A binder for this site on a lysozyme inhibitor LprI family protein from Burkholderiaceae has to cover a largely helical surface where acidic and basic side chains lie among aromatic and aliphatic ones. The chemical problem is to bury the greasy parts without stripping water from charges that then find no partner. The binder is a nanobody, and both chains are numbered sequentially, with no antibody numbering scheme.

Target sequence: MRYVLILLLLLSAHVRAETREYSQEYQRCIIKGENIDGKAACVTREIGLQKKRLNAVYGKLSVRLSETDRSFLDKVQHDWLTWRDGNYGFLSEHVAGEYVTTRRTSLDFLLNAVYDRADELEVILTELGD

Starting nanobody: QVKLEESGGGLVQAGGSLRLSCAASERYFSFDAMAWFRQAPGAEREFVAVINWNGKKTYYADSVKGRFTISRDNAKVTVYLQMNNLKREDTAVYFCAVAEIFDYRRRLVVASYWGQGTQVTVSS

Every structure and every change in binding described here is a computed prediction, unconfirmed by measurement. Each step makes one or more swaps in the template, the best design up to that point, and is judged against it. Target residues are always labelled as such, and all others belong to the binder.

## Step 1: D32E

In simulations of the complex, the D32E variant is predicted to bind far more favorably than the starting design. This CDR1 position forms a salt bridge with target K51 as either acid. Elsewhere, Y104 gains contact with target E93, W53 loses its hydrogen bond to target D85, and I101 leaves target T44 and I47. The longer glutamate may reach the lysine with less strain, though the contacts do not explain so large a gain. This variant becomes the template.

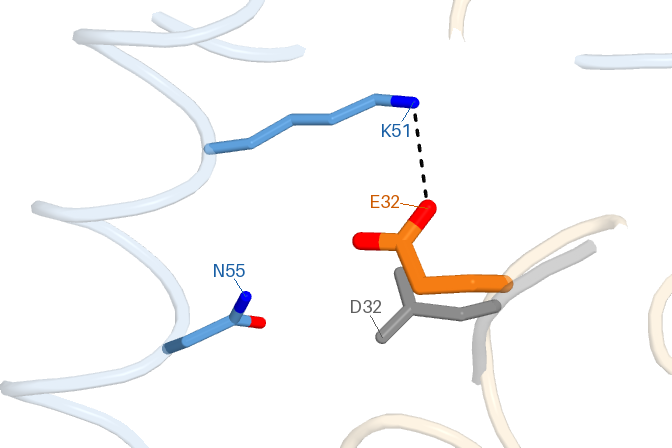
D32E beside target K51 and N55, with the old side chain in gray, the new one in orange and target residues in blue. Only one of the repeated predictions is pictured each time, with dashes for its possible hydrogen bonds; a bond that most other predictions lack is treated as absent in the text.

## Step 2: R27W, Y28P, L108W, Y113L

Together, R27W, Y28P, L108W and Y113L are predicted to impair binding. In CDR1, W27 gives up the salt bridge to target D74 to lie against target Y58, and P28 only grazes target N55. In CDR3, W108 finds target L107, while L113 loses the tyrosine's contact with target K52. The new hydrophobic contacts apparently cannot repay the losses, and the template stays.

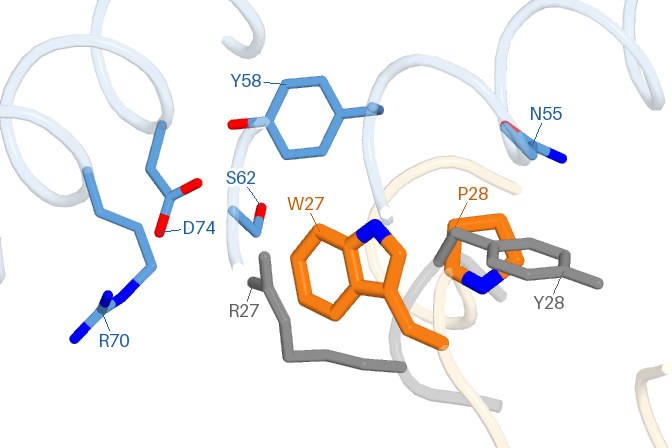
R27W and Y28P with target N55, Y58, S62, R70 and D74.

## Step 3: Y28L, F31N, F102R, R106L

The binder bearing Y28L, F31N, F102R and R106L falls far short of the template in predicted binding and is dropped. It cannot be placed reliably on the target, so its contacts are unknown. In the template, F31 nestles among target Y58, Q77, H78 and L81, and R106 hydrogen-bonds to target T102 and the backbone of target S92. A small polar asparagine seems a poor substitute for that ring, but no swap is tested separately.

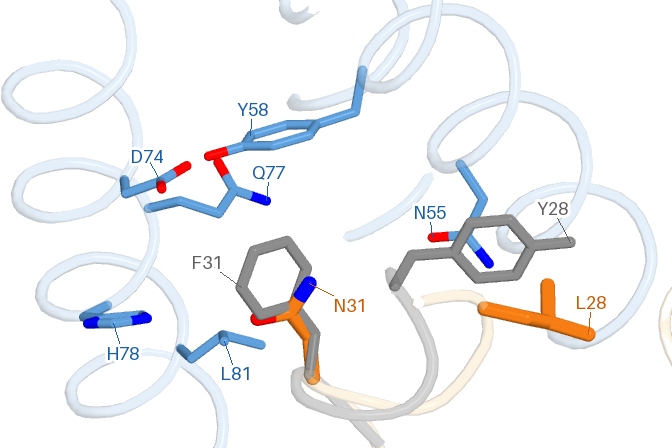
F31N and Y28L, laid onto the template's pose, with target N55, Y58, D74, Q77, H78 and L81.

## Step 4: R27K, W53F, I101Y, Y104H

In simulations, the variant with R27K, W53F, I101Y and Y104H is predicted to bind less favorably than the template. K27 keeps the salt bridge to target D74, F53 in CDR2 adds target T82 to its contacts with target H78 and L81, and H104 stays with target E93. Y101 hydrogen-bonds to target T44 and spreads across target Y88, L107 and L110. These broader contacts do not explain the decline, and the template is unchanged.

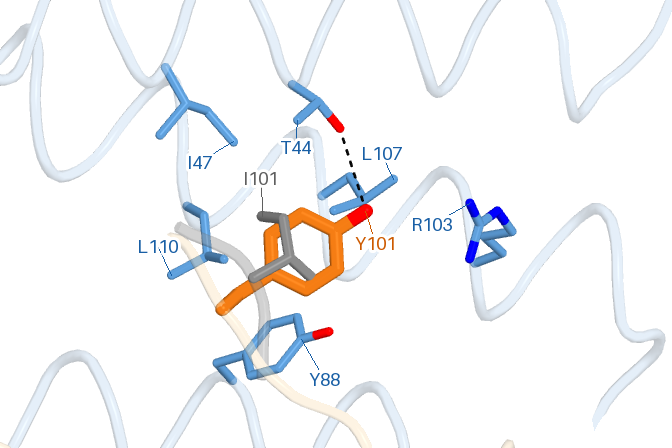
I101Y among target T44, I47, Y88, R103, L107 and L110.

## Step 5: Y28T

Y28T probably improves binding, according to the prediction. The tyrosine rests on target N55, whereas threonine touches both that residue and target Y58, and nearby E32 gains a hydrogen bond to target N55. Removing the bulky ring may let CDR1 settle closer to the helix. T28 joins the template.

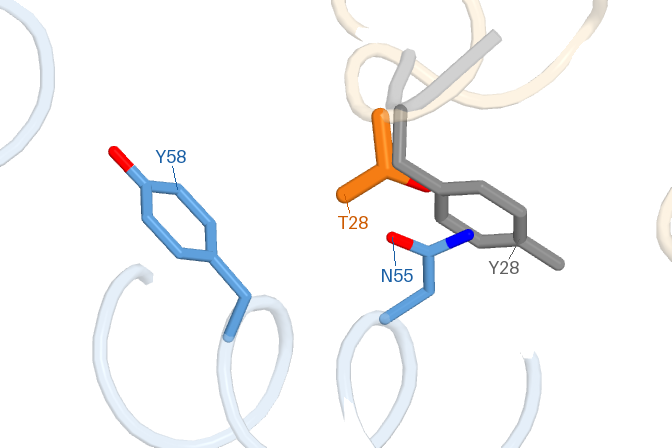
Y28T next to target N55 and Y58.

## Step 6: R27D

The binder bearing R27D is predicted to underperform the template. R27 hydrogen-bonds to target S62 and pairs with target D74, despite lying near the positive target R70. Aspartate holds no lasting contact, presumably being too short for target R70 and repelled by target D74. The arginine stays.

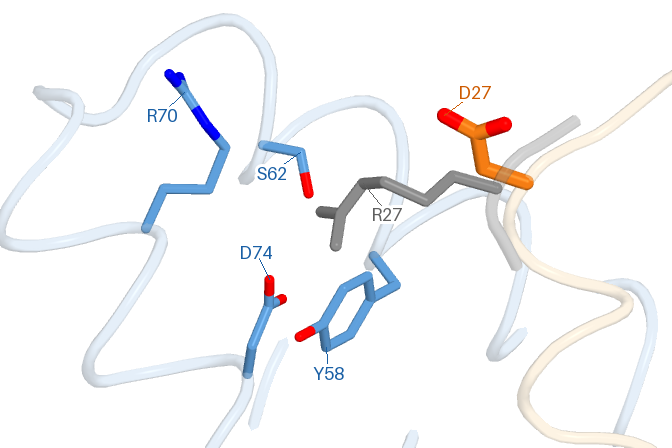
R27D with target Y58, S62, R70 and D74.

## Step 7: K57R, E100V, L108Q, S112D

In simulations, the variant with K57R, E100V, L108Q and S112D is predicted to bind more favorably than the template. R57 in CDR2 preserves the salt bridge to target E93. In CDR3, V100 gives up a salt bridge to target K51 but keeps the backbone hydrogen bond to it and gains nonpolar contact with target I47. Q108 hydrogen-bonds to target R103, which leucine only brushed, and D112 pairs with target K52, where serine had no partner.

Since E32 already serves target K51, a second acid there may be dispensable. The credit cannot be divided, and all four swaps enter the template.

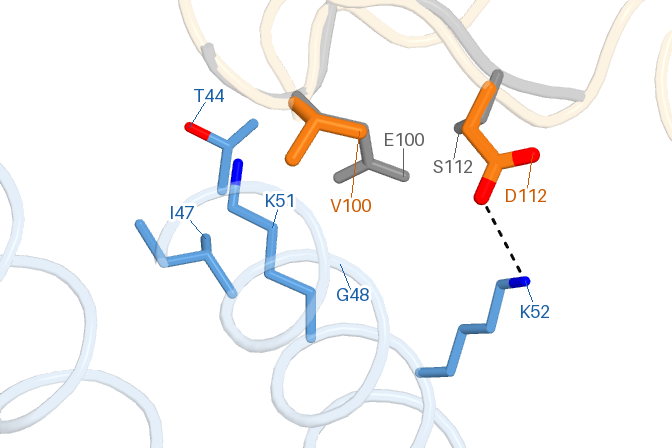
E100V and S112D with target T44, I47, G48, K51 and K52.

## Step 8: I101V

I101V is predicted to make little difference to binding. Both branched side chains in this CDR3 position lie against target T44, I47 and L107, so isoleucine's extra carbon seems to add little. The template keeps I101.

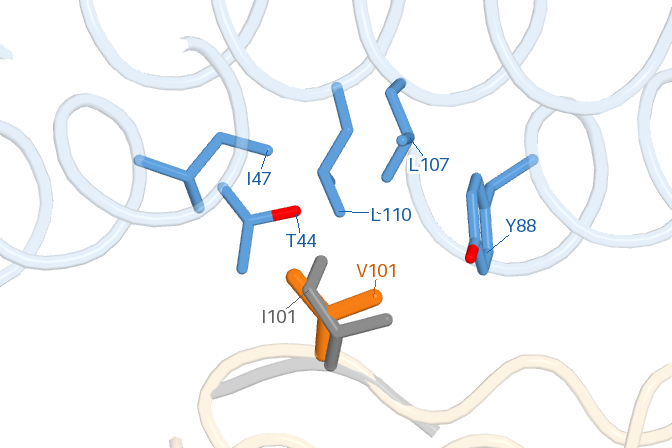
I101V among target T44, I47, Y88, L107 and L110.

## Step 9: F31Y, R57Q, D103P, D112H

The binder bearing F31Y, R57Q, D103P and D112H does far worse than the template in predicted binding, and it is set aside. No trustworthy complex emerges. The swaps remove the charges that paired with target E93 and K52, add a hydroxyl to the ring beside target L81, and constrain the CDR3 backbone with proline. Any of these could contribute.

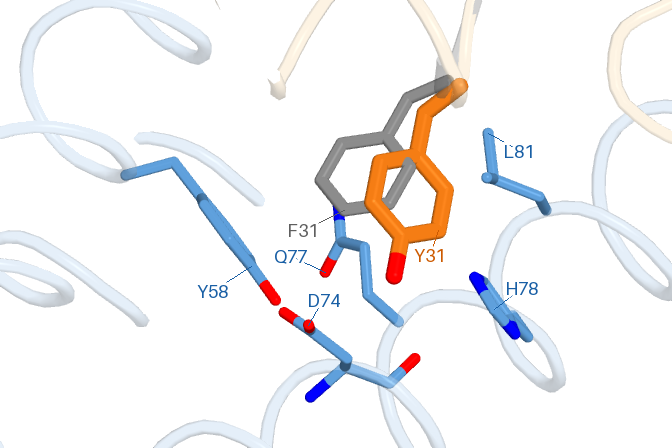
F31Y, laid onto the template's pose, with target Y58, D74, Q77, H78 and L81.

## Step 10: F31L

In simulations, the F31L variant is predicted to bind less favorably than the template. Leucine still meets target Y58 and L81 but no longer reaches target Q77 or H78, and T28 slips off target Y58. Hydrophobicity alone seems insufficient here, with the broad, flat ring filling the space better. F31 is retained.

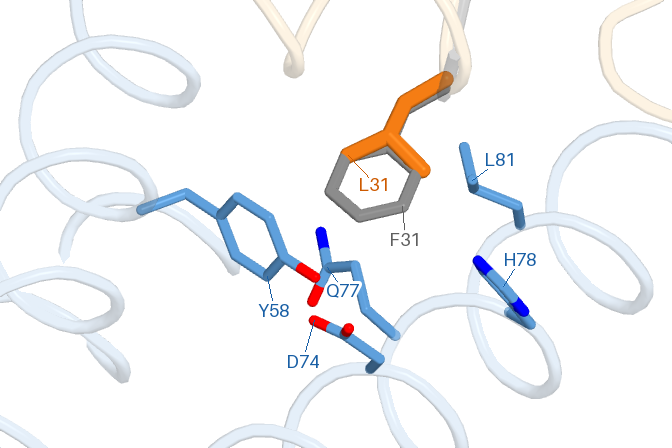
F31L with target Y58, D74, Q77, H78 and L81.

## Step 11: D103I

D103I is expected to impair binding. The CDR3 aspartate makes only glancing contact with target Y88, while isoleucine sits against target Y88, S92 and E93. Neighboring R105 gains hydrogen bonds, but R57 loses its salt bridge to target E93 and I101 leaves target T44 and I47. The local gain may come at the cost of displacing other residues, and the template stands.

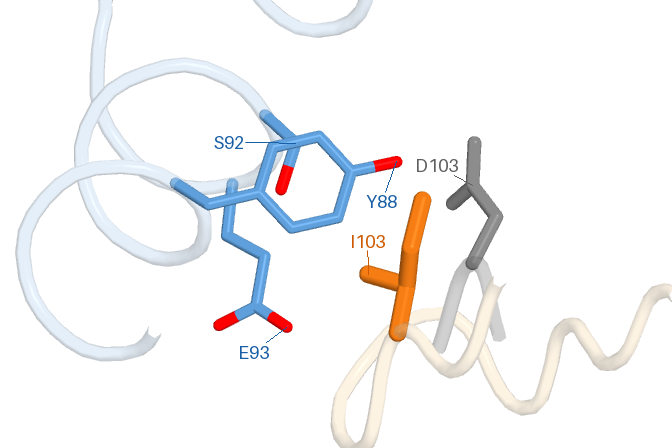
D103I beside target Y88, S92 and E93.

## Step 12: D103M

The binder bearing D103M is predicted to underperform the template. Methionine reaches target Y88 and L107, while D112 loses its salt bridge to target K52. Both hydrophobic replacements thus add contact here and break an ion pair elsewhere, suggesting that aspartate helps position the loop. D103 remains.

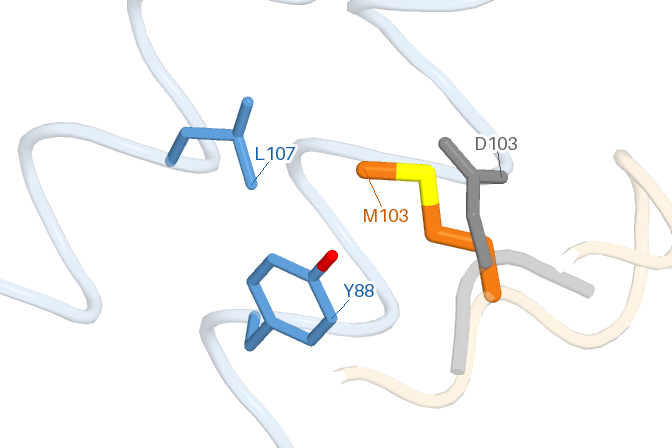
D103M with target Y88 and L107.

## Step 13: F31W, W53F, V100L, R105L

In simulations, the variant with F31W, W53F, V100L and R105L is predicted to bind far less favorably than the template, and it is discarded. W31 exchanges target Q77 for D74, and F53 extends to target T82 and D85. L100 shifts from target I47 to G48, and L105 meets target Y99, whereas arginine lay against target E93. The contacts of T28 with target Y58 and Q108 with target R103 disappear. Larger residues at 31 and 100 may disturb the fit, though neither is isolated.

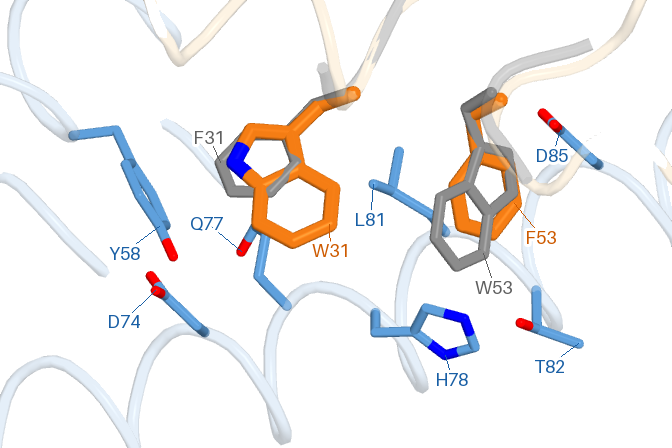
F31W and W53F with target Y58, D74, Q77, H78, L81, T82 and D85.

## Step 14: Q108E

Q108E probably leaves binding about the same, as modelled. The hydrogen bond from this CDR3 position to target R103 becomes a salt bridge, and D103 gains a hydrogen bond to target Y88. The cost of taking a charge out of water may cancel the stronger attraction. The template keeps Q108.

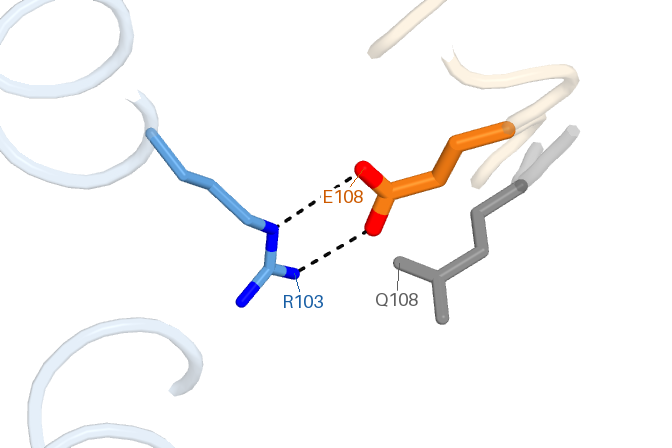
Q108E facing target R103.

## Step 15: E32D

The binder bearing E32D trails the template in predicted binding. Aspartate keeps the hydrogen bond to target N55 but loses the salt bridge to target K51. It did reach that lysine in the starting design, so the extra methylene seems to help by letting the acid serve both partners at once. E32 stays.

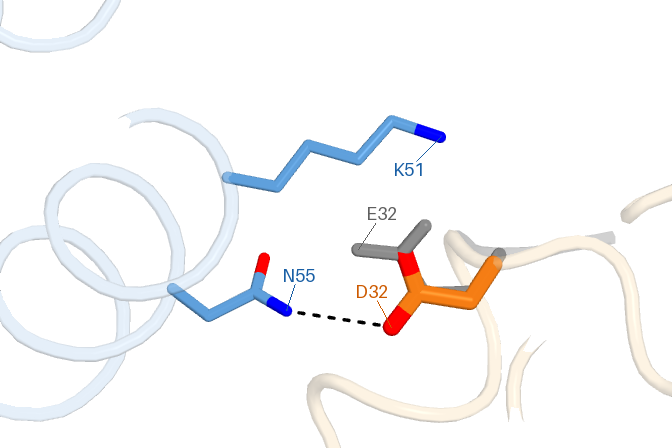
E32D with target K51 and N55.

## Step 16: F102L, V110T, D112E, Y113F

In simulations, the CDR3 variant with F102L, V110T, D112E and Y113F is predicted to bind less favorably than the template. L102 gains contact with target T44 and backbone hydrogen bonds to target Y88 and R103. However, T110 loses target T44, E112 no longer pairs with target K52, and F113 drifts from that lysine too. V100 also leaves target I47. These conservative swaps appear to rearrange the loop, and none is kept.

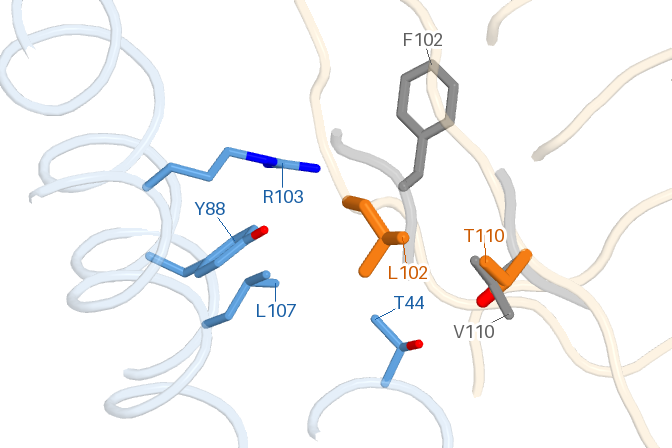
F102L and V110T with target T44, Y88, R103 and L107.

## Step 17: T28E

T28E is predicted to make no real difference to binding. Glutamate lies against target N55 and Y58 as threonine does, and its charge finds no partner. The earlier gain at this CDR1 position may therefore owe more to losing tyrosine than to threonine itself. T28 stays.

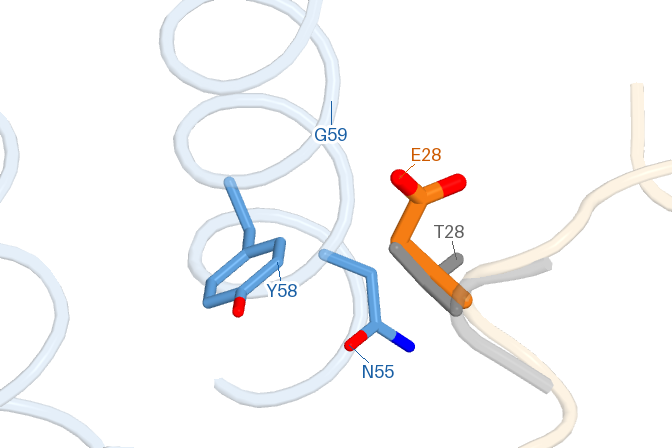
T28E with target N55, Y58 and G59.

## Step 18: R106M

The binder bearing R106M is predicted to perform like the template. Methionine preserves this CDR3 position's contact with target Y99 and removes a positive charge near target R103. D103 also engages target Y99, but Q108 loses its hydrogen bond to target R103. The changes may offset each other, and R106 remains.

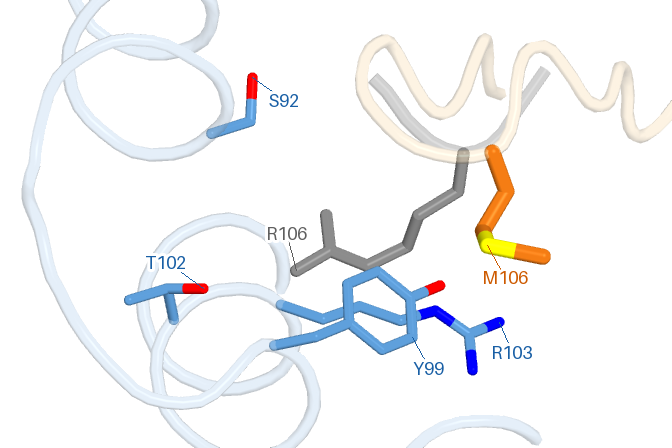
R106M with target S92, Y99, T102 and R103.

## What the predictions favor

The best design is the template from step 7, carrying Y28T, D32E, K57R, E100V, L108Q and S112D. It has a confidently modelled interface and is predicted to bind far better than the start.

Final nanobody: QVKLEESGGGLVQAGGSLRLSCAASERTFSFEAMAWFRQAPGAEREFVAVINWNGKRTYYADSVKGRFTISRDNAKVTVYLQMNNLKREDTAVYFCAVAVIFDYRRRQVVADYWGQGTQVTVSS

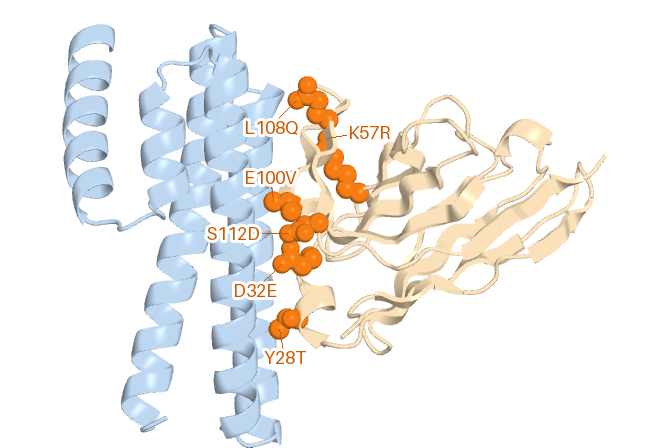
The whole final complex, with the target in pale blue, the binder in pale orange and side chains that differ from the start as orange spheres.

The clearest preferences lie in CDR1. The predictions favor glutamate at 32 for target K51 and N55, phenylalanine at 31 among target Y58, Q77, H78 and L81, and arginine at 27 for target D74 and S62. At 28, threonine is preferred to tyrosine, and glutamate serves about as well.

In CDR2, W53 covers target H78 and L81 while R57 pairs with target E93. CDR3 sets branched hydrophobic residues at 100, 101 and 110 against the patch of target T44, I47 and L107, with D112 and Y113 at target K52. Most of these were changed only in groups, so their individual worth is less certain. Valine is tolerated at 101, glutamate at 108 and methionine at 106.

The predictions argue against an acid at 27, leucine at 31, a shorter acid at 32, and isoleucine or methionine at 103. Added hydrophobic contact is not favored for its own sake, especially where it costs an existing salt bridge.